# Side-chain chemistry of a minibinder against a DUF3892 domain

The target, a DUF3892 domain-containing protein from Pseudomonadota, presented a site made largely of loops, with nonpolar side chains scattered among amides and exposed backbone. A binder had to cover the greasy groups while replacing the hydrogen bonds that their polar neighbours made with water.

Target sequence: MADVLVTCILKTLPQSPHEHITHLGNPTENWMWDRERVIASIDNKTNTFYTLDPISRKRADIGVVREVGKVPYLRTYADGRWNNNLLSLNQCPLNQRQST

Starting 72-residue minibinder: SVFSAYNLFIIRKFKKYMSPKQRAKFDKLVEMLEALGVESDYAIKNVAQKAMPDVSEKEMERRFEEIVAEYQ

All structures and changes in binding described here were computed, and none was measured.

In the starting model, binder helix 2 covered target P54 and I55, and the following loop hydrogen-bonded to target L87, S88 and N90. Helix 3 lay against target N84, L87 and S88, while helix 4 reached target Q15. A script chose the mutations and applied each set to the current lead, initially this design. Mutated residues always belonged to the binder.

## Trial 1: M32->K + S40->N

M32 in helix 2 rested on target I55, while loop residue S40 sat against target S88 and hydrogen-bonded to the backbone of L87 and S88. M32->K + S40->N left the predicted hold on the target about as it was, and the current lead stayed.

K32 still covered target I55, probably through its methylene groups. N40 kept the S88 packing and bonded to the target backbone at L87 and L89, suggesting that a small amide could stand in for the hydroxyl.

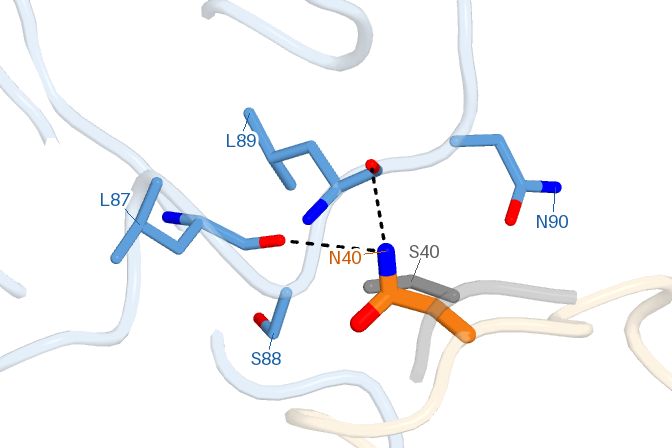
S40->N beside target L87, S88, L89 and N90, with the old side chain gray, the new one orange and target residues blue. Only one of the repeated predictions is pictured each time, with dashes for its possible hydrogen bonds; the description keeps to bonds found in a majority of the models.

## Trial 2: D41->N + Y42->G

At the start of helix 3, D41 grazed target K11 and P14, and Y42 lay against target N84, L87 and S88. With D41->N + Y42->G, computed binding came out weaker than for the current lead.

The variant could not be placed reliably. Glycine removed an aromatic ring and probably weakened the helix, although the two mutations were not tested separately.

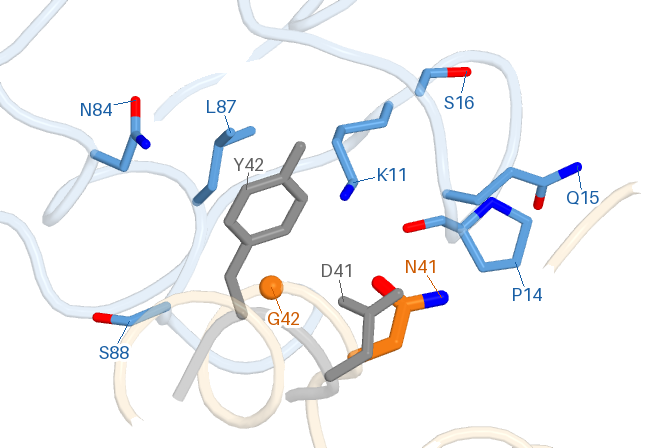
D41->N + Y42->G with target K11, P14, N84, L87 and S88.

## Trial 3: K50->Y

K50, farther along helix 3, made only marginal contact with target D53. For predicted binding, K50->Y was neutral and was not retained.

Y50 hydrogen-bonded to target D53 and laid its ring against I55. These added contacts brought no evident benefit, so a fuller interface was not necessarily a better one.

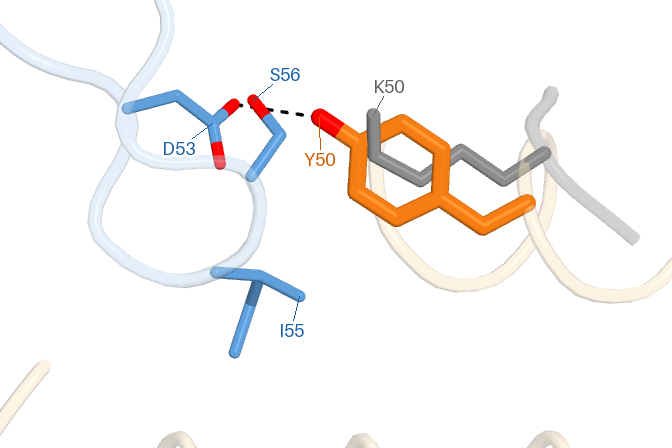
K50->Y near target D53, I55 and S56.

## Trial 4: L36->F + Y42->L

L36 in helix 2 leaned on target P54, and Y42 covered target N84, L87 and S88. The modelled grip of the L36->F + Y42->L variant loosened sharply.

No dependable complex emerged. Both positions remained hydrophobic, which pointed to shape: phenylalanine may have crowded the proline, or leucine may have failed to span the surface beneath the tyrosine.

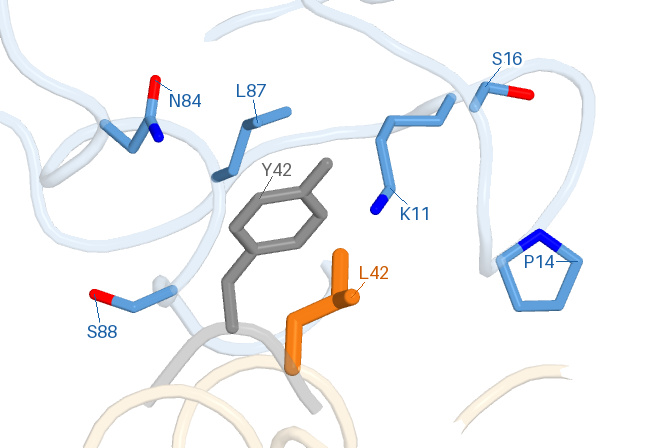
Y42->L among target residues including N84, L87 and S88.

## Trial 5: V38->D + E39->I + D41->G

In the binder loop, V38 touched target P54 and the E39 backbone hydrogen-bonded to target N90, while nearby D41 skimmed target K11 and P14. The predicted affinity of the V38->D + E39->I + D41->G variant decreased greatly.

Its binding geometry was uncertain. A carboxylate at a nonpolar contact and a flexible glycine at the helix start were both plausible liabilities, but no single mutation could be blamed.

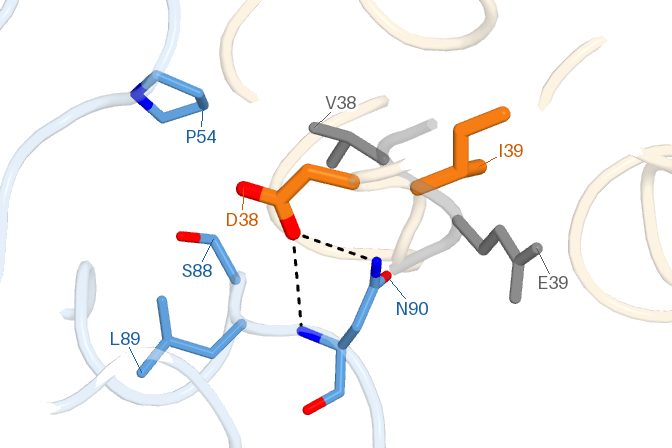
V38->D + E39->I beside target P54, S88, L89 and N90.

## Trial 6: Y6->F

Y6 in helix 1 scarcely reached target Q15. Y6->F left the computed hold essentially unchanged, and the starting design remained the current lead.

F6 made the same faint contact, suggesting that the hydroxyl contributed little in this setting.

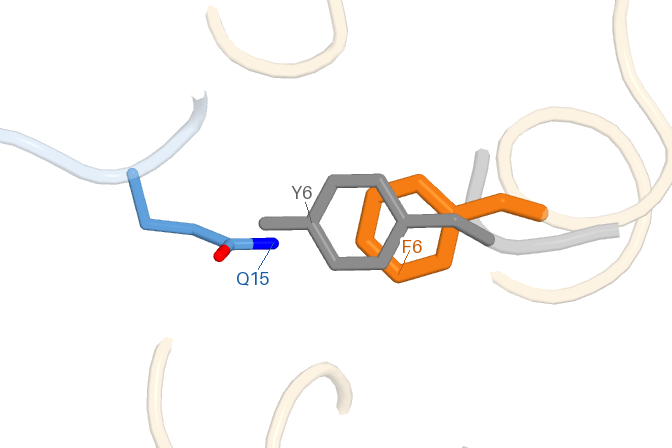
Y6->F next to target Q15.

## Trial 7: Y6->F + M32->R + N46->H

Y6 brushed target Q15, M32 covered target I55, and N46 in helix 3 lightly touched target N85 and S88. With Y6->F + M32->R + N46->H, predicted binding came out about equal to that of the current lead, which was kept.

F6 settled against target Q15, R32 contacted I55 and hydrogen-bonded to its backbone, and H46 packed against and hydrogen-bonded to target D53. Binder V38, however, lost its contact with target P54, which may have offset these additions.

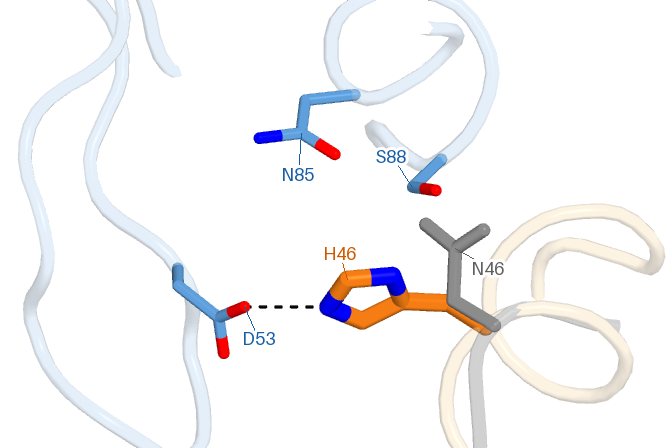
N46->H with target D53, N85 and S88.

## Trial 8: E31->R + M32->R + S40->N

E31 in helix 2 had no persistent partner, M32 lay on target I55, and S40 bonded to the target backbone at L87 and S88. In the model, E31->R + M32->R + S40->N was neutral for binding and was not carried forward.

R31 found no partner either, while R32 stayed on target I55, now joined by binder K50. N40 remained against target S88 but bonded only to L87. The main contacts largely survived, and extra positive charge offered no apparent advantage.

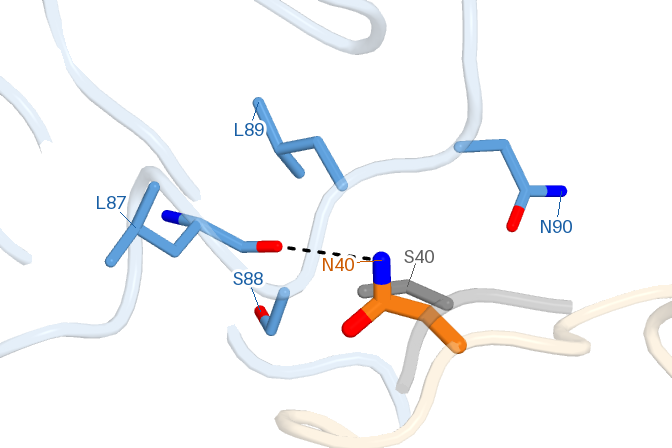
S40->N alongside target L87, S88, L89 and N90.

## Trial 9: M32->L

The flexible thioether side chain of M32 rested against target I55. The predicted grip of the M32->L variant neither tightened nor loosened, so methionine stayed.

Leucine preserved the contact, as lysine and arginine had. The position seemed to need only a stretch of aliphatic carbon.

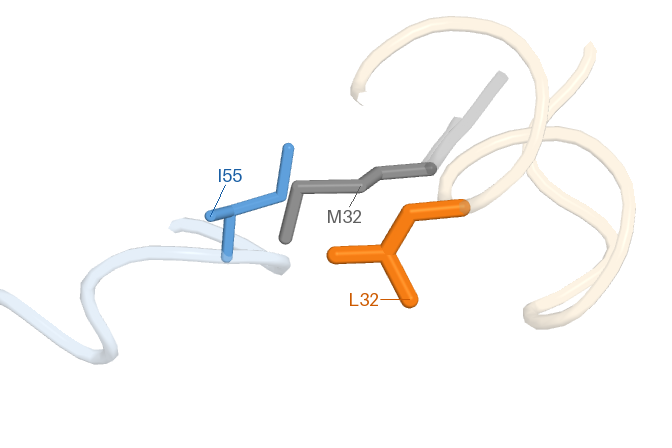
M32->L beside target I55.

## Trial 10: D41->L + E61->P

D41 lay just within reach of target K11 and P14, and E61 in helix 4 grazed target N84. The computed affinity of the D41->L + E61->P variant decreased.

No trustworthy pose was obtained. Proline lacks a backbone amide hydrogen and may have disrupted helix 4, so the result did not establish whether position 41 could accept a nonpolar residue.

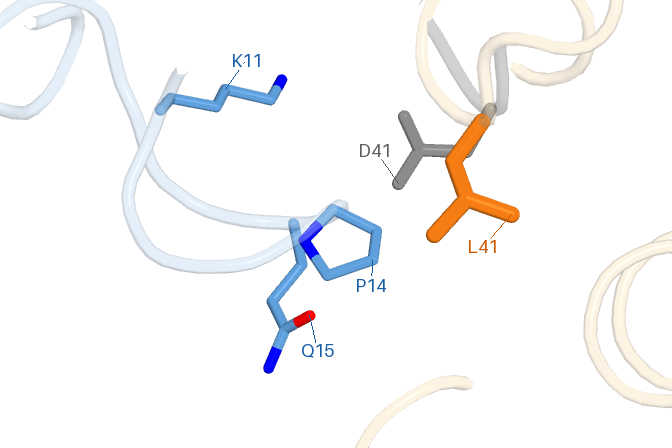
D41->L near target K11, P14 and Q15.

## Trial 11: L29->M

L29 in helix 2 made glancing contact with target I55. L29->M left the expected hold as it was and was not adopted.

M29 touched the same residue just as lightly, consistent with a peripheral position indifferent to a conservative exchange.

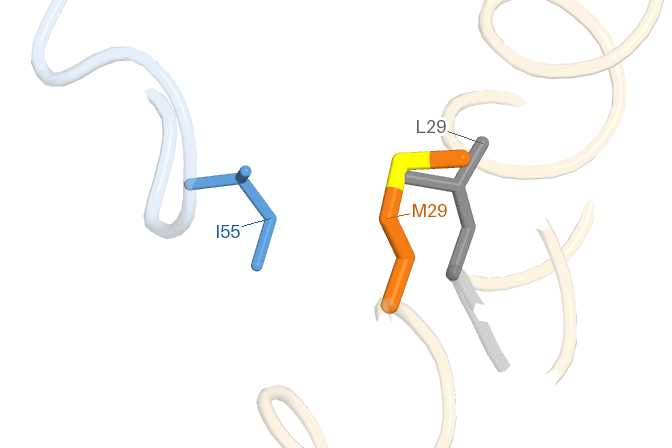
L29->M near target I55.

## Trial 12: E39->L + S40->N + Y42->L

The E39 backbone bonded to target N90, S40 bonded to target L87 and S88, and Y42 covered those two residues and N84. With E39->L + S40->N + Y42->L, predicted binding came out far weaker than for the current lead.

New contacts could not be assigned. S40->N had been tolerated twice, whereas Y42->L had now accompanied two large losses. This cast suspicion on removal of the ring, without excluding E39->L.

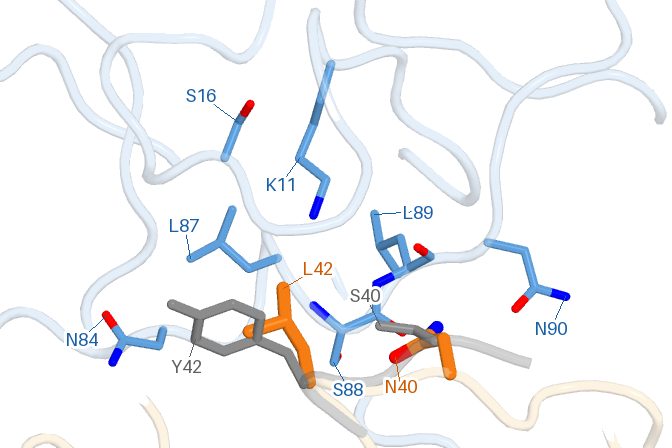
S40->N + Y42->L laid onto the earlier design's pose, with target N84, L87, S88 and N90.

## Trial 13: G37->P + S40->D

The backbone of loop residue G37 hydrogen-bonded to target N90, and S40 engaged the target backbone at L87 and S88. G37->P + S40->D was detrimental to modelled binding.

The pose was left in doubt. Proline may have prevented a loop conformation open to glycine, or aspartate may have paired poorly with backbone carbonyls, since its charged side chain cannot donate a hydrogen bond.

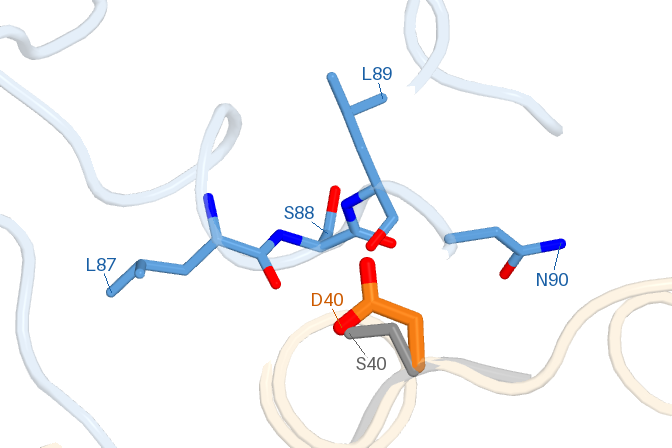
S40->D laid onto the earlier design's pose, beside target L87, S88, L89 and N90.

## Trial 14: M32->R + K45->M

M32 lay against target I55, and K45 in helix 3 only brushed target N84. The predicted grip of the M32->R + K45->M variant tightened, and it became the current lead.

R32 kept the contact with target I55, M45 still just brushed N84, and binder K50 gained packing against I55. Trial 8 had shown similar I55 contacts without a gain, so the contacts did not explain the result. Removing the charge at position 45 may have helped, but K45->M was never tested alone.

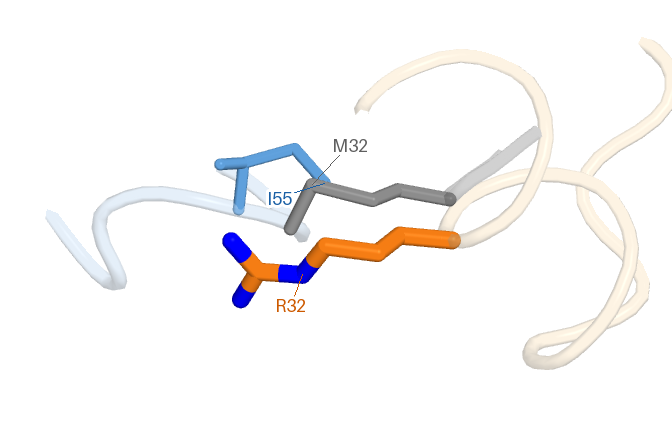
M32->R next to target I55.

## Trial 15: K50->Y

In the current lead, K50 formed a salt bridge with target D53 and rested on I55. The K50->Y variant's predicted affinity decreased steeply.

Tyrosine could not be positioned with confidence. The same mutation had been neutral in trial 3, when the lysine was hardly engaged. Here it removed an ion pair, so its cost probably depended on what the original residue was doing in each background.

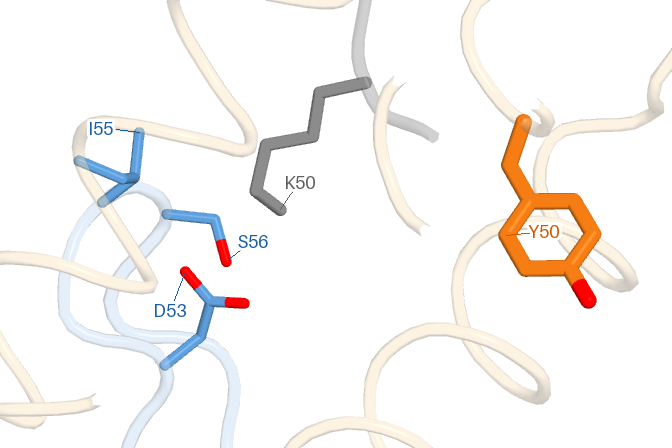
K50->Y laid onto the earlier design's pose, with target D53, I55 and S56.

## Trial 16: Y6->F + D41->V + K58->E

Y6, D41 and the helix 4 residue K58 all lacked lasting target contacts in the current lead. Y6->F + D41->V + K58->E made the computed hold tighter, and all three mutations were carried forward.

F6 packed against target P14 and Q15, and V41 joined it on P14, while E58 stayed uninvolved. Binder Y42 exchanged its contact with target N84 for packing on Q15 and a hydrogen bond to that residue's backbone. Binder A43 met target S88, although S40 lost its bond to S88 and K50 left target I55.

A nonpolar cover over the proline was a plausible source of the gain. Y6->F alone had been neutral in the starting design, and no individual mutation could be credited.

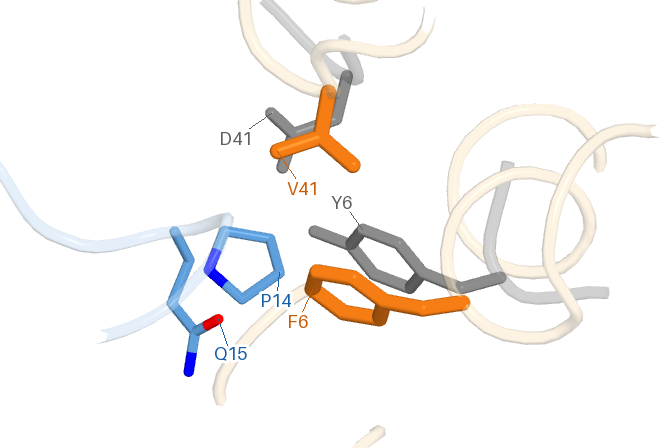
Y6->F + D41->V with target P14 and Q15.

## Trial 17: E39->N

E39 lay against target N90 and hydrogen-bonded to it through the binder backbone. With E39->N, predicted binding came out stronger, and the variant became the current lead.

N39 kept the backbone bond but lost the packing, and a contact between binder M45 and target N84 also disappeared. The contacts thus did not account for the gain. Asparagine may have suited the loop's conformation better or removed an unfavorable charge.

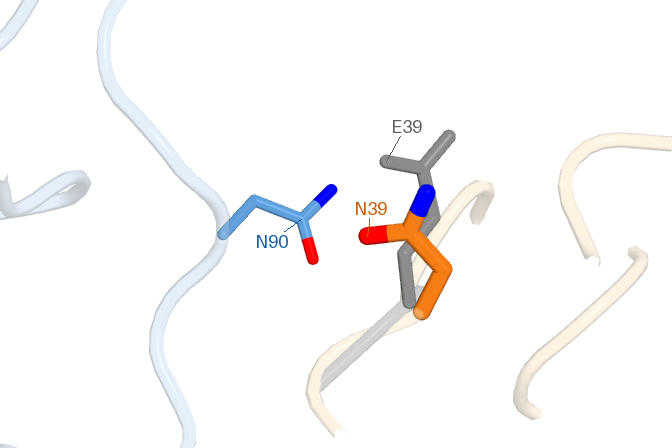
E39->N beside target N90.

## Trial 18: S40->H

S40 hydrogen-bonded to the backbone of target L87 and nestled against S88. S40->H was strongly detrimental to predicted binding, and serine was retained.

No reliable arrangement was found. Because the smaller asparagine had been tolerated in trials 1 and 8, the imidazole ring was probably too bulky this close to the target backbone.

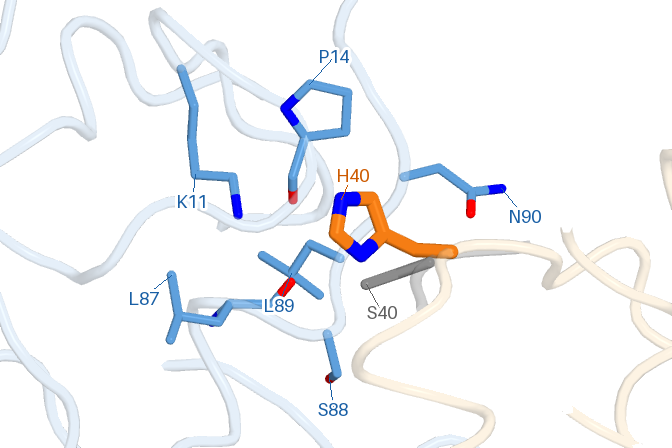
S40->H among target K11, P14, L87, S88, L89 and N90.

## What the target wanted from a binder

The best design came from trial 17 and carried Y6->F + M32->R + E39->N + D41->V + K45->M + K58->E. It was predicted to bind far better than the start, with a confidently modelled interface.

Final sequence: SVFSAFNLFIIRKFKKYMSPKQRAKFDKLVERLEALGVNSVYAIMNVAQKAMPDVSEEEMERRFEEIVAEYQ

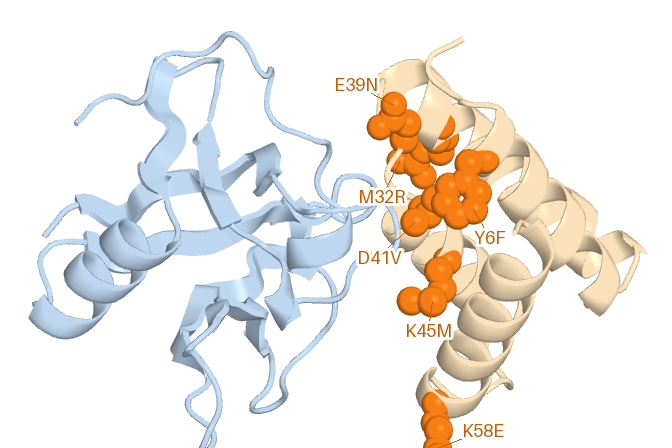
The final complex, with the target pale blue, the binder pale orange and side chains differing from the start as orange spheres.

The predictions favored a hydrogen-bonding loop between two largely nonpolar patches. In the loop, binder G37 and N39 engaged target N90 through their backbones, and a small, neutral donor at position 40 met the backbone of target L87. On one side, binder L33, L36, V38 and an aliphatic stretch at position 32 covered target P54 and I55. On the other, aromatic F6 and compact V41 covered target P14, while F6, F64 and V68 surrounded target Q15. The ring of binder Y42 linked Q15 to target L87 and S88, with small A43 also on S88 and polar E61 hydrogen-bonding to target N84.

The predictions most directly disfavored histidine at binder position 40 and tyrosine in place of a salt-bridged K50. On the less certain evidence of combined mutations, they also argued against removing the Y42 ring, enlarging L36, placing aspartate at 38 or 40, and introducing proline at 37 or 61.